# Mutating a minibinder against a MerR family regulator

## The starting design

The starting design is an 89-residue minibinder that lays one of its strands alongside a strand of its target, a MerR family transcriptional regulator from Desulfovibrionales.

Target sequence: MQIREHGLPAPSVRIGTREFLELTGLTEAALAELVRMNWIVPARTAQRECLFMAADVPRVRRYVRLCMDFELHAVAGSIIVDLLERIDMLERQVRSLSGR

Starting binder: SGKKSEEELLRIQKELDNLLYSGSGIVPVWDLVTPSGNPIRLIVTLEDPEVVVKKLEKAEEILMKHFDDPEDREIIRRFIESAKEEIRQ

Predicted complex (target, then binder):
Amino acid sequence: MQIREHGLPAPSVRIGTREFLELTGLTEAALAELVRMNWIVPARTAQRECLFMAADVPRVRRYVRLCMDFELHAVAGSIIVDLLERIDMLERQVRSLSGR
Amino acid sequence: SGKKSEEELLRIQKELDNLLYSGSGIVPVWDLVTPSGNPIRLIVTLEDPEVVVKKLEKAEEILMKHFDDPEDREIIRRFIESAKEEIRQ
Repeated sequence: MQIREHGLPAPSVRIGTREFLELTGLTEAALAELVRMNWIVPARTAQRECLFMAADVPRVRRYVRLCMDFELHAVAGSIIVDLLERIDMLERQVRSLSGR
Repeated sequence: SGKKSEEELLRIQKELDNLLYSGSGIVPVWDLVTPSGNPIRLIVTLEDPEVVVKKLEKAEEILMKHFDDPEDREIIRRFIESAKEEIRQ
């Protein structure tokens, strides 16, 4: 996510639904469930087309892998991915403090 | 009056989408809420930067036709300029 310059918003980089499904390996039904859960939040055009953040692709690919490997329910998979991302962030913070 | 109805904002958004968005590829999206409380979204299909900059100049013209509040207009001007700078990089 880019930091806003002069307090103005930075853009989010997005892709359409078809590309998102192809890149993540989700089915349409699975994507709809993640959107309903507010775990993935698309932007919508005035014509109601959904645009998904490109940055969500690796996040969702991790989710798909976990749910497949461990036969997880959607809620469980999303929680685990969120926790893993938090762990990744904390590990980076620790390395930054250690490496100065 | 500076705050616009949802119906008017939707009509403005349709004009912007028709100008800026062609439905393919990587799409940067800028969001702004003006001082009067009006959400504006730029949904931009990337192509030749010179073409995109020209479209953003036209988008500014569309927005200035619809926004009269001086604070809204100044923030819109800065918003468009910032988007143009991003595209040029």

All structures and binding outcomes here are computed predictions, not laboratory measurements.

In the binder's first strand, Val27 and Val29 form backbone hydrogen bonds with target Arg14 and Ser12, while Trp30 rests against target Pro11. The binder's first helix, Tyr21 and second strand meet the target's Arg44–Leu51 stretch, and its third helix covers target Leu8, Pro9 and Pro11.

Each variant mutates the working design, meaning the best binder so far, and is compared with it.

## Arg41Asp/Glu86Trp

Arg41Asp/Glu86Trp appears highly detrimental to predicted binding. Binder Arg41 originally hydrogen-bonds to the backbone of target Arg44, and binder Glu86 touches target Pro11. The variant cannot be placed reliably. Aspartate cannot donate that hydrogen bond and tryptophan adds considerable bulk, so either could be responsible.

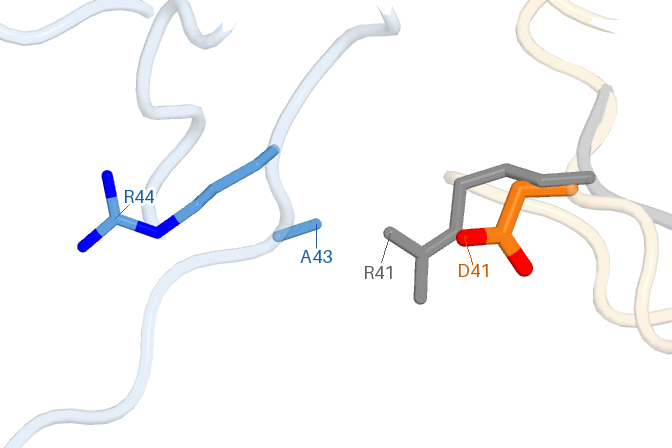
Arg41Asp, overlaid on the earlier pose near target Ala43 and Arg44, with the old side chain gray, the new orange and target residues blue. In every panel, a dashed line is a polar contact in that particular model; the discussion ignores those that don't recur across predictions.

## Asp17His/Val27Leu/Glu86Leu

If we introduce Asp17His/Val27Leu/Glu86Leu, we can expect looser binding. Binder Leu27 keeps the strand pairing and reaches target Leu51, while binder Leu86 stays against target Pro11. However, His17 lacks aspartate's hydrogen bond to the backbone of target Ala46, and binder Leu10, Gln13 and Lys14 lose that alanine. A loosened first helix may outweigh the new packing.

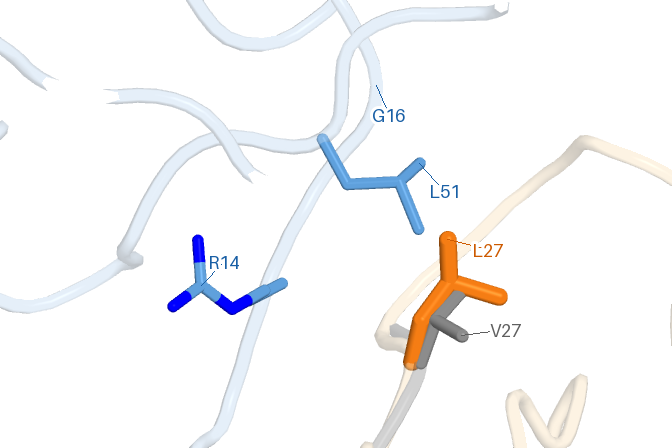
Val27Leu beside target Arg14, Gly16 and Leu51.

## Trp30Asp

After Trp30Asp, the binder is predicted to hold the target far more loosely than the working design does, and no dependable pose emerges. Aromatic rings stack well on proline, so replacing tryptophan with a small, charged side chain probably removes important cover from target Pro11.

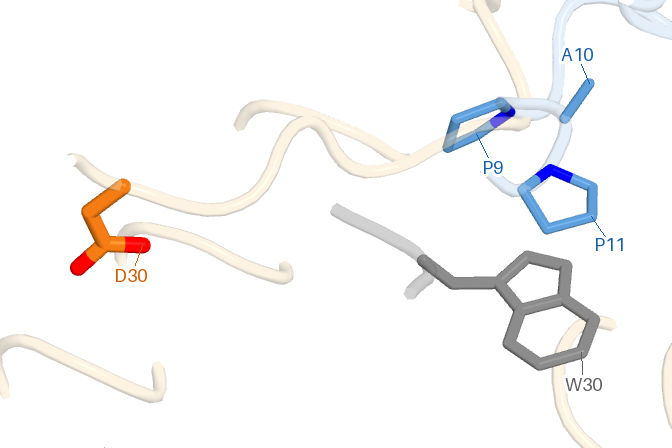
Trp30Asp, overlaid on the earlier pose near target Pro9, Ala10 and Pro11.

## Leu10Ile/Val29His/Leu32Pro

Carrying Leu10Ile/Val29His/Leu32Pro, the binder forms a much weaker predicted interaction, and its placement becomes uncertain. Beforehand, Leu10 touches target Ala46, Val29 pairs with target Ser12, and Leu32 grazes target Pro9. Losing a strand-favoring valine and adding proline could distort the first strand, though the effects cannot be separated.

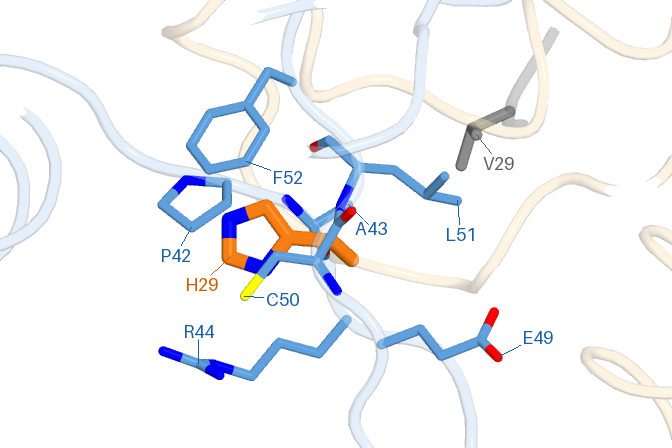
Val29His, overlaid on the earlier pose, with target Pro42–Arg44 and Glu49–Phe52.

## Asp17Pro/Arg41Gln

Asp17Pro/Arg41Gln appears very damaging to modelled binding. The original side chains hydrogen-bond to the target backbone at Ala46 and Arg44, respectively, and the variant has no trustworthy pose. Proline lacks the amide hydrogen a helix relies on, making it a plausible but unproven culprit.

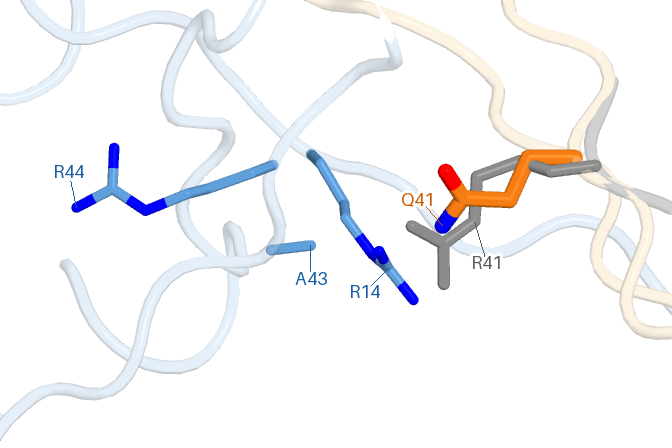
Arg41Gln with target Arg14, Ala43 and Arg44.

## Val29Glu

If we introduce Val29Glu, the prediction is far looser binding, with no convincing arrangement of the complex. Besides pairing with target Ser12, Val29 leans on target Arg14. Glutamate might seem a natural partner for arginine, but this position apparently depends more on valine's compact, strand-favoring shape. The starting binder remains the working design.

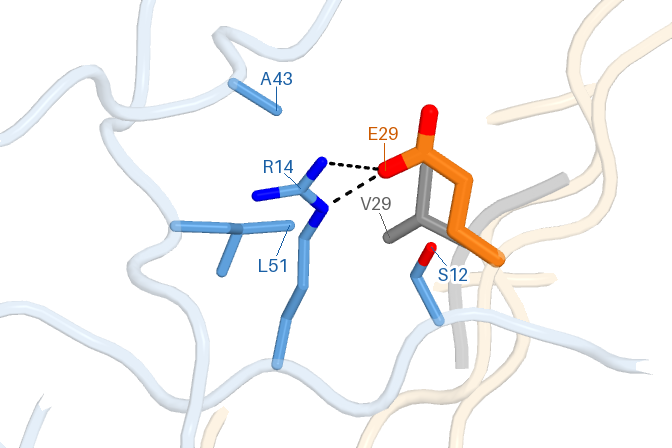
Val29Glu with target Ser12, Arg14, Ala43 and Leu51.

## Asp17Glu

After Asp17Glu, the binder is predicted to grip the target more tightly. This first-helix residue keeps its hydrogen bond to the backbone of target Ala46 and now also nestles against target Thr45 and Ala46. The extra methylene may improve the fit in this setting without changing the charge. The mutation is carried forward.

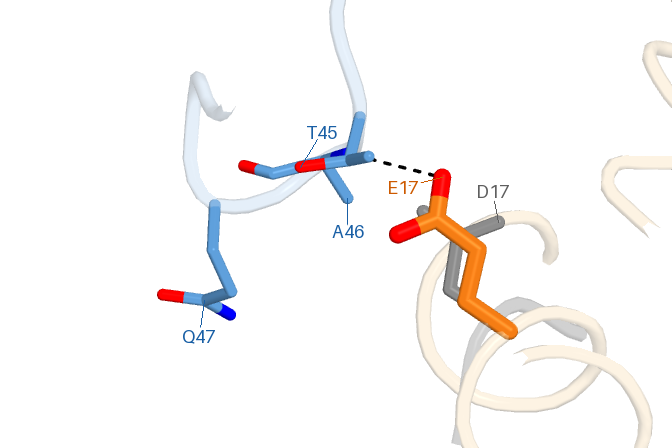
Asp17Glu beside target Thr45, Ala46 and Gln47.

## Pro28Leu/Arg41Gln/Glu86Asp

Carrying Pro28Leu/Arg41Gln/Glu86Asp, the binder forms a stronger computed interaction than the working design. Where Pro28 only skims the target strand, Leu28 settles against target Pro11 and Val13, and binder Leu32 now engages target Pro9. Position 41 is by now only marginally in contact, with either side chain, and Asp86 stays on target Pro11.

Leucine's nonpolar surface and greater suitability for a strand offer a likely explanation, although its contribution is not isolated. All three mutations are kept.

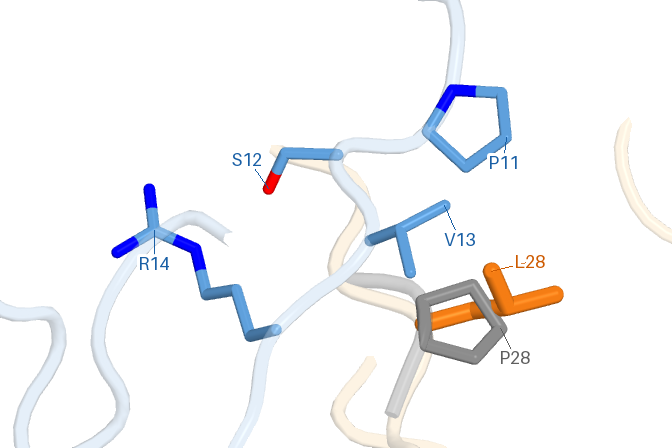
Pro28Leu beside target Pro11, Ser12, Val13 and Arg14.

## Leu10Glu

Leu10Glu appears inconsequential for predicted binding. Leucine in the first helix rests on target Ala46, whereas glutamate hardly reaches it, suggesting that this contact contributes little. The working design keeps Leu10.

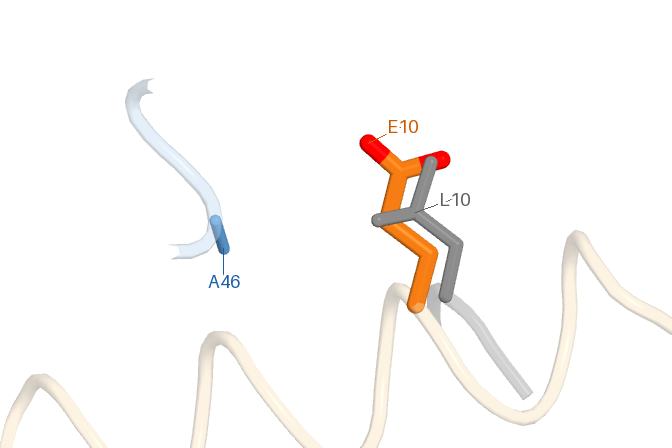
Leu10Glu near target Ala46.

## Lys14Glu/Ile26Val

If we introduce Lys14Glu/Ile26Val, we can expect tighter binding. Local contacts do not explain why: Glu14 touches target Ala46 as lysine does, and loop residue 26 still only brushes the target strand. Elsewhere, binder Gln13 and Gln41 gain hydrogen bonds to the backbone of target Arg44, perhaps through a subtle change in seating. Both mutations join the working design.

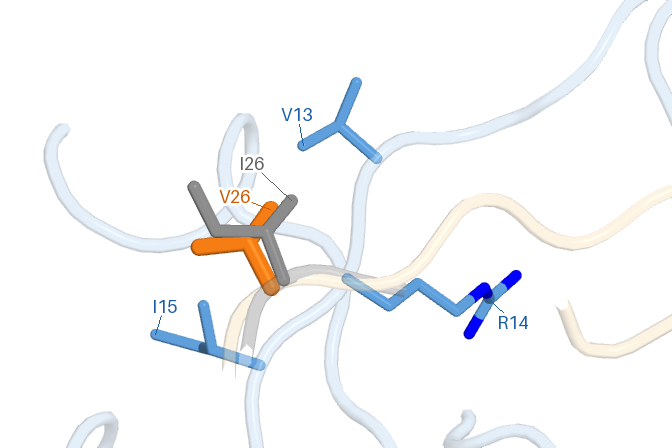
Ile26Val near target Val13, Arg14 and Ile15.

## Tyr21His/Leu28Phe/Ser82Asn

After Tyr21His/Leu28Phe/Ser82Asn, the modelled binder holds on more loosely. His21 preserves the hydrogen bond to target Glu49 but loses tyrosine's packing against target Thr45. Binder Gln13 also loses its bond to target Arg44, and binder Glu14 leaves target Ala46. Phe28 retains leucine's contacts, while Asn82 keeps a bond to target Arg4 and adds contacts with target Leu8 and Pro9. The losses around the first helix seem to dominate.

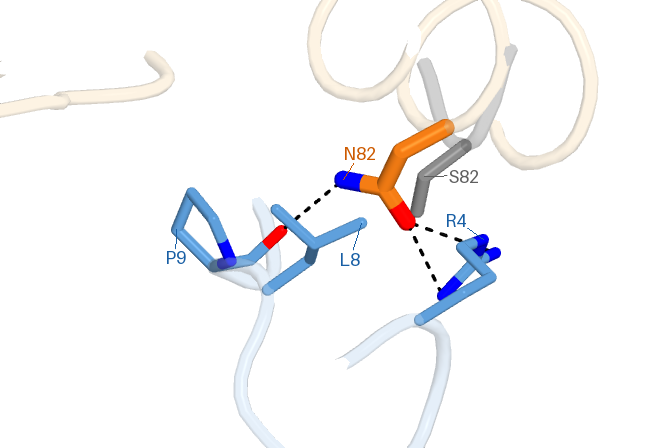
Ser82Asn beside target Arg4, Leu8 and Pro9.

## Leu28Phe

Carrying Leu28Phe alone, the binder forms a predicted interaction that roughly matches the working design's. Either hydrophobic side chain covers target Pro11 and Val13. This points to Tyr21His, Ser82Asn or the combination as the cause of the preceding decline. Leu28 stays.

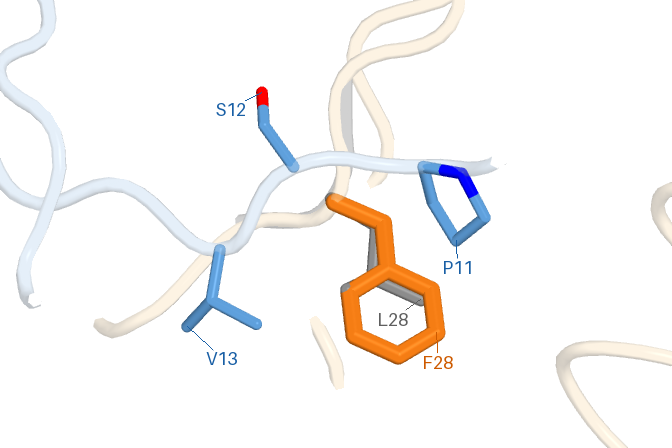
Leu28Phe beside target Pro11, Ser12 and Val13.

## Gln13Trp/Glu17His/Ser82Gln

Gln13Trp/Glu17His/Ser82Gln appears severely detrimental to computed binding. Trp13 makes no lasting contact, giving up glutamine's bond to the backbone of target Arg44. His17 hydrogen-bonds to target Gln47 instead of the Ala46 backbone, and Gln82 trades a bond to target Arg4 for packing against target Leu8. Binder Leu10 and Glu14 also leave target Ala46, again suggesting a poorly seated first helix.

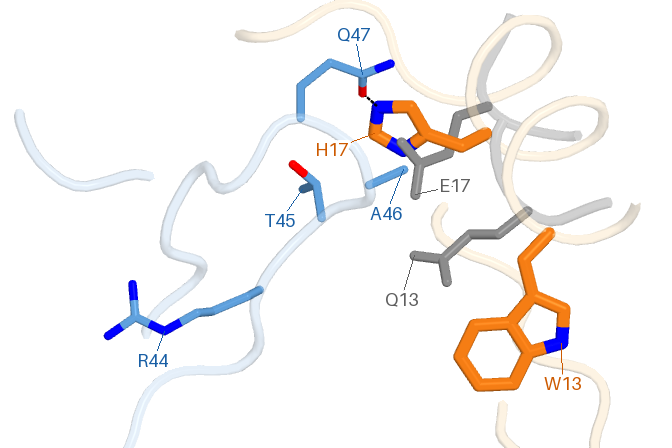
Glu17His and Gln13Trp with target Arg44, Thr45, Ala46 and Gln47.

## Glu17Asp

If we reverse the earlier substitution with Glu17Asp, predicted binding stays about steady. Asp17 keeps the bond to the backbone of target Ala46 but loses glutamate's packing, and binder Gln13, Trp30 and Leu32 also shed contacts. The hydrogen bond may be what matters most, with extra length less useful in this background. Glu17 is retained.

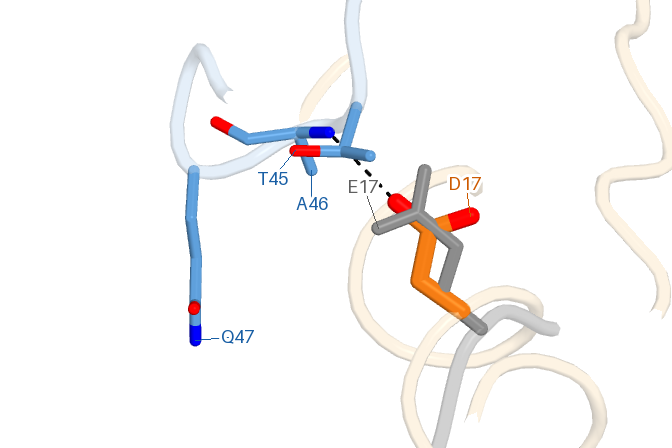
Glu17Asp beside target Thr45, Ala46 and Gln47.

## Val26Trp/Val27Trp/Asp31Val

After Val26Trp/Val27Trp/Asp31Val, the binder is expected to hold the target more loosely. Trp26 lies against target Val13 and Ile15, and Trp27 adds target Ile15 while preserving the strand pairing. Meanwhile, binder position 31 loses target Met1, and binder Trp30 loses target Ala10. The contacts do not settle the cause, but gains at one end of the strand may not repay losses at the other.

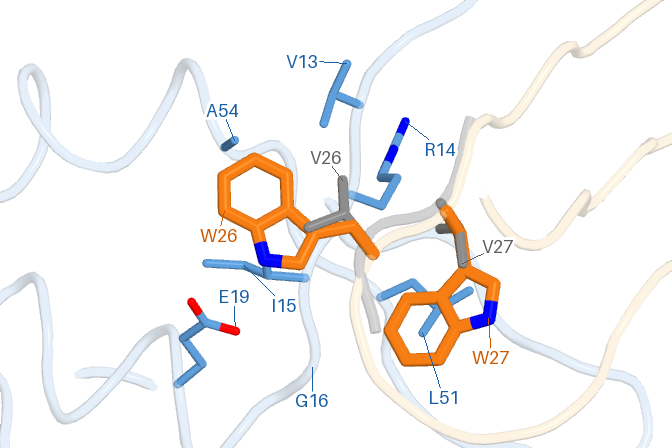
Val27Trp and Val26Trp with target residues including Val13, Arg14, Ile15 and Leu51.

## Tyr21His/Arg78Met

Carrying Tyr21His/Arg78Met, the binder forms a weaker predicted interaction than the working design. Met78 touches target Leu8 as arginine does. His21 again bonds to target Glu49 but loses target Thr45, the same Gln13 and Glu14 contacts disappear, and binder Val27 stops leaning on target Arg14. The repetition suggests that tyrosine's larger ring helps seat this region, although Tyr21His is never tested alone.

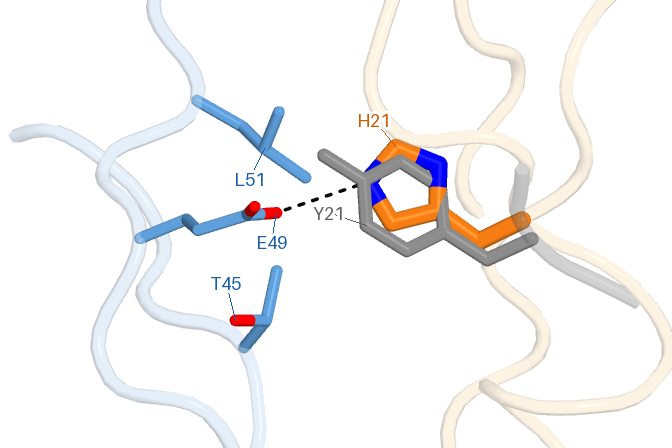
Tyr21His beside target Thr45, Glu49 and Leu51.

## The final design

The best design carries Lys14Glu/Asp17Glu/Ile26Val/Pro28Leu/Arg41Gln/Glu86Asp and is predicted to bind far better than the starting one.

Final binder: SGKKSEEELLRIQEELENLLYSGSGVVLVWDLVTPSGNPIQLIVTLEDPEVVVKKLEKAEEILMKHFDDPEDREIIRRFIESAKEDIRQ

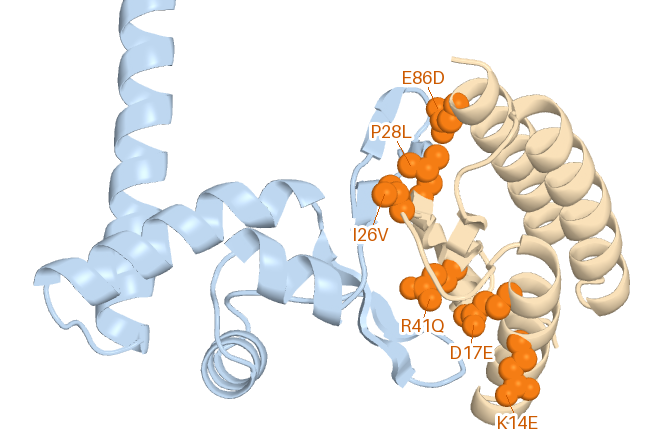
The final complex, with the target pale blue, the binder pale orange and side chains that differ from the start as orange spheres.

## What this target wants from a binder

The predictions favor a hydrophobic binder strand paired with target Ser12 and Arg14. That means compact valines at binder positions 27 and 29, leucine or phenylalanine at 28, and tryptophan at 30 over target Pro11.

They also favor hydrogen bonds to the target backbone: glutamate or aspartate at binder position 17 for target Ala46, and glutamines at 13 and 41 for target Arg44. Binder Tyr21 supplies both packing and a hydrogen bond nearby. In the final third helix, Ser82 hydrogen-bonds to target Arg4 and Asp86 forms a salt bridge with it, though neither is tested alone. Binder position 10 seems more forgiving.

The clearest thing to avoid is an acidic residue at binder position 29 or 30. Combined mutations also argue, less directly, against proline in the contacting helix or strand, histidine at 17 or 21, and tryptophan at 13, 26, 27 or 86. Overall, the predictions favor added packing that leaves the existing anchors in place.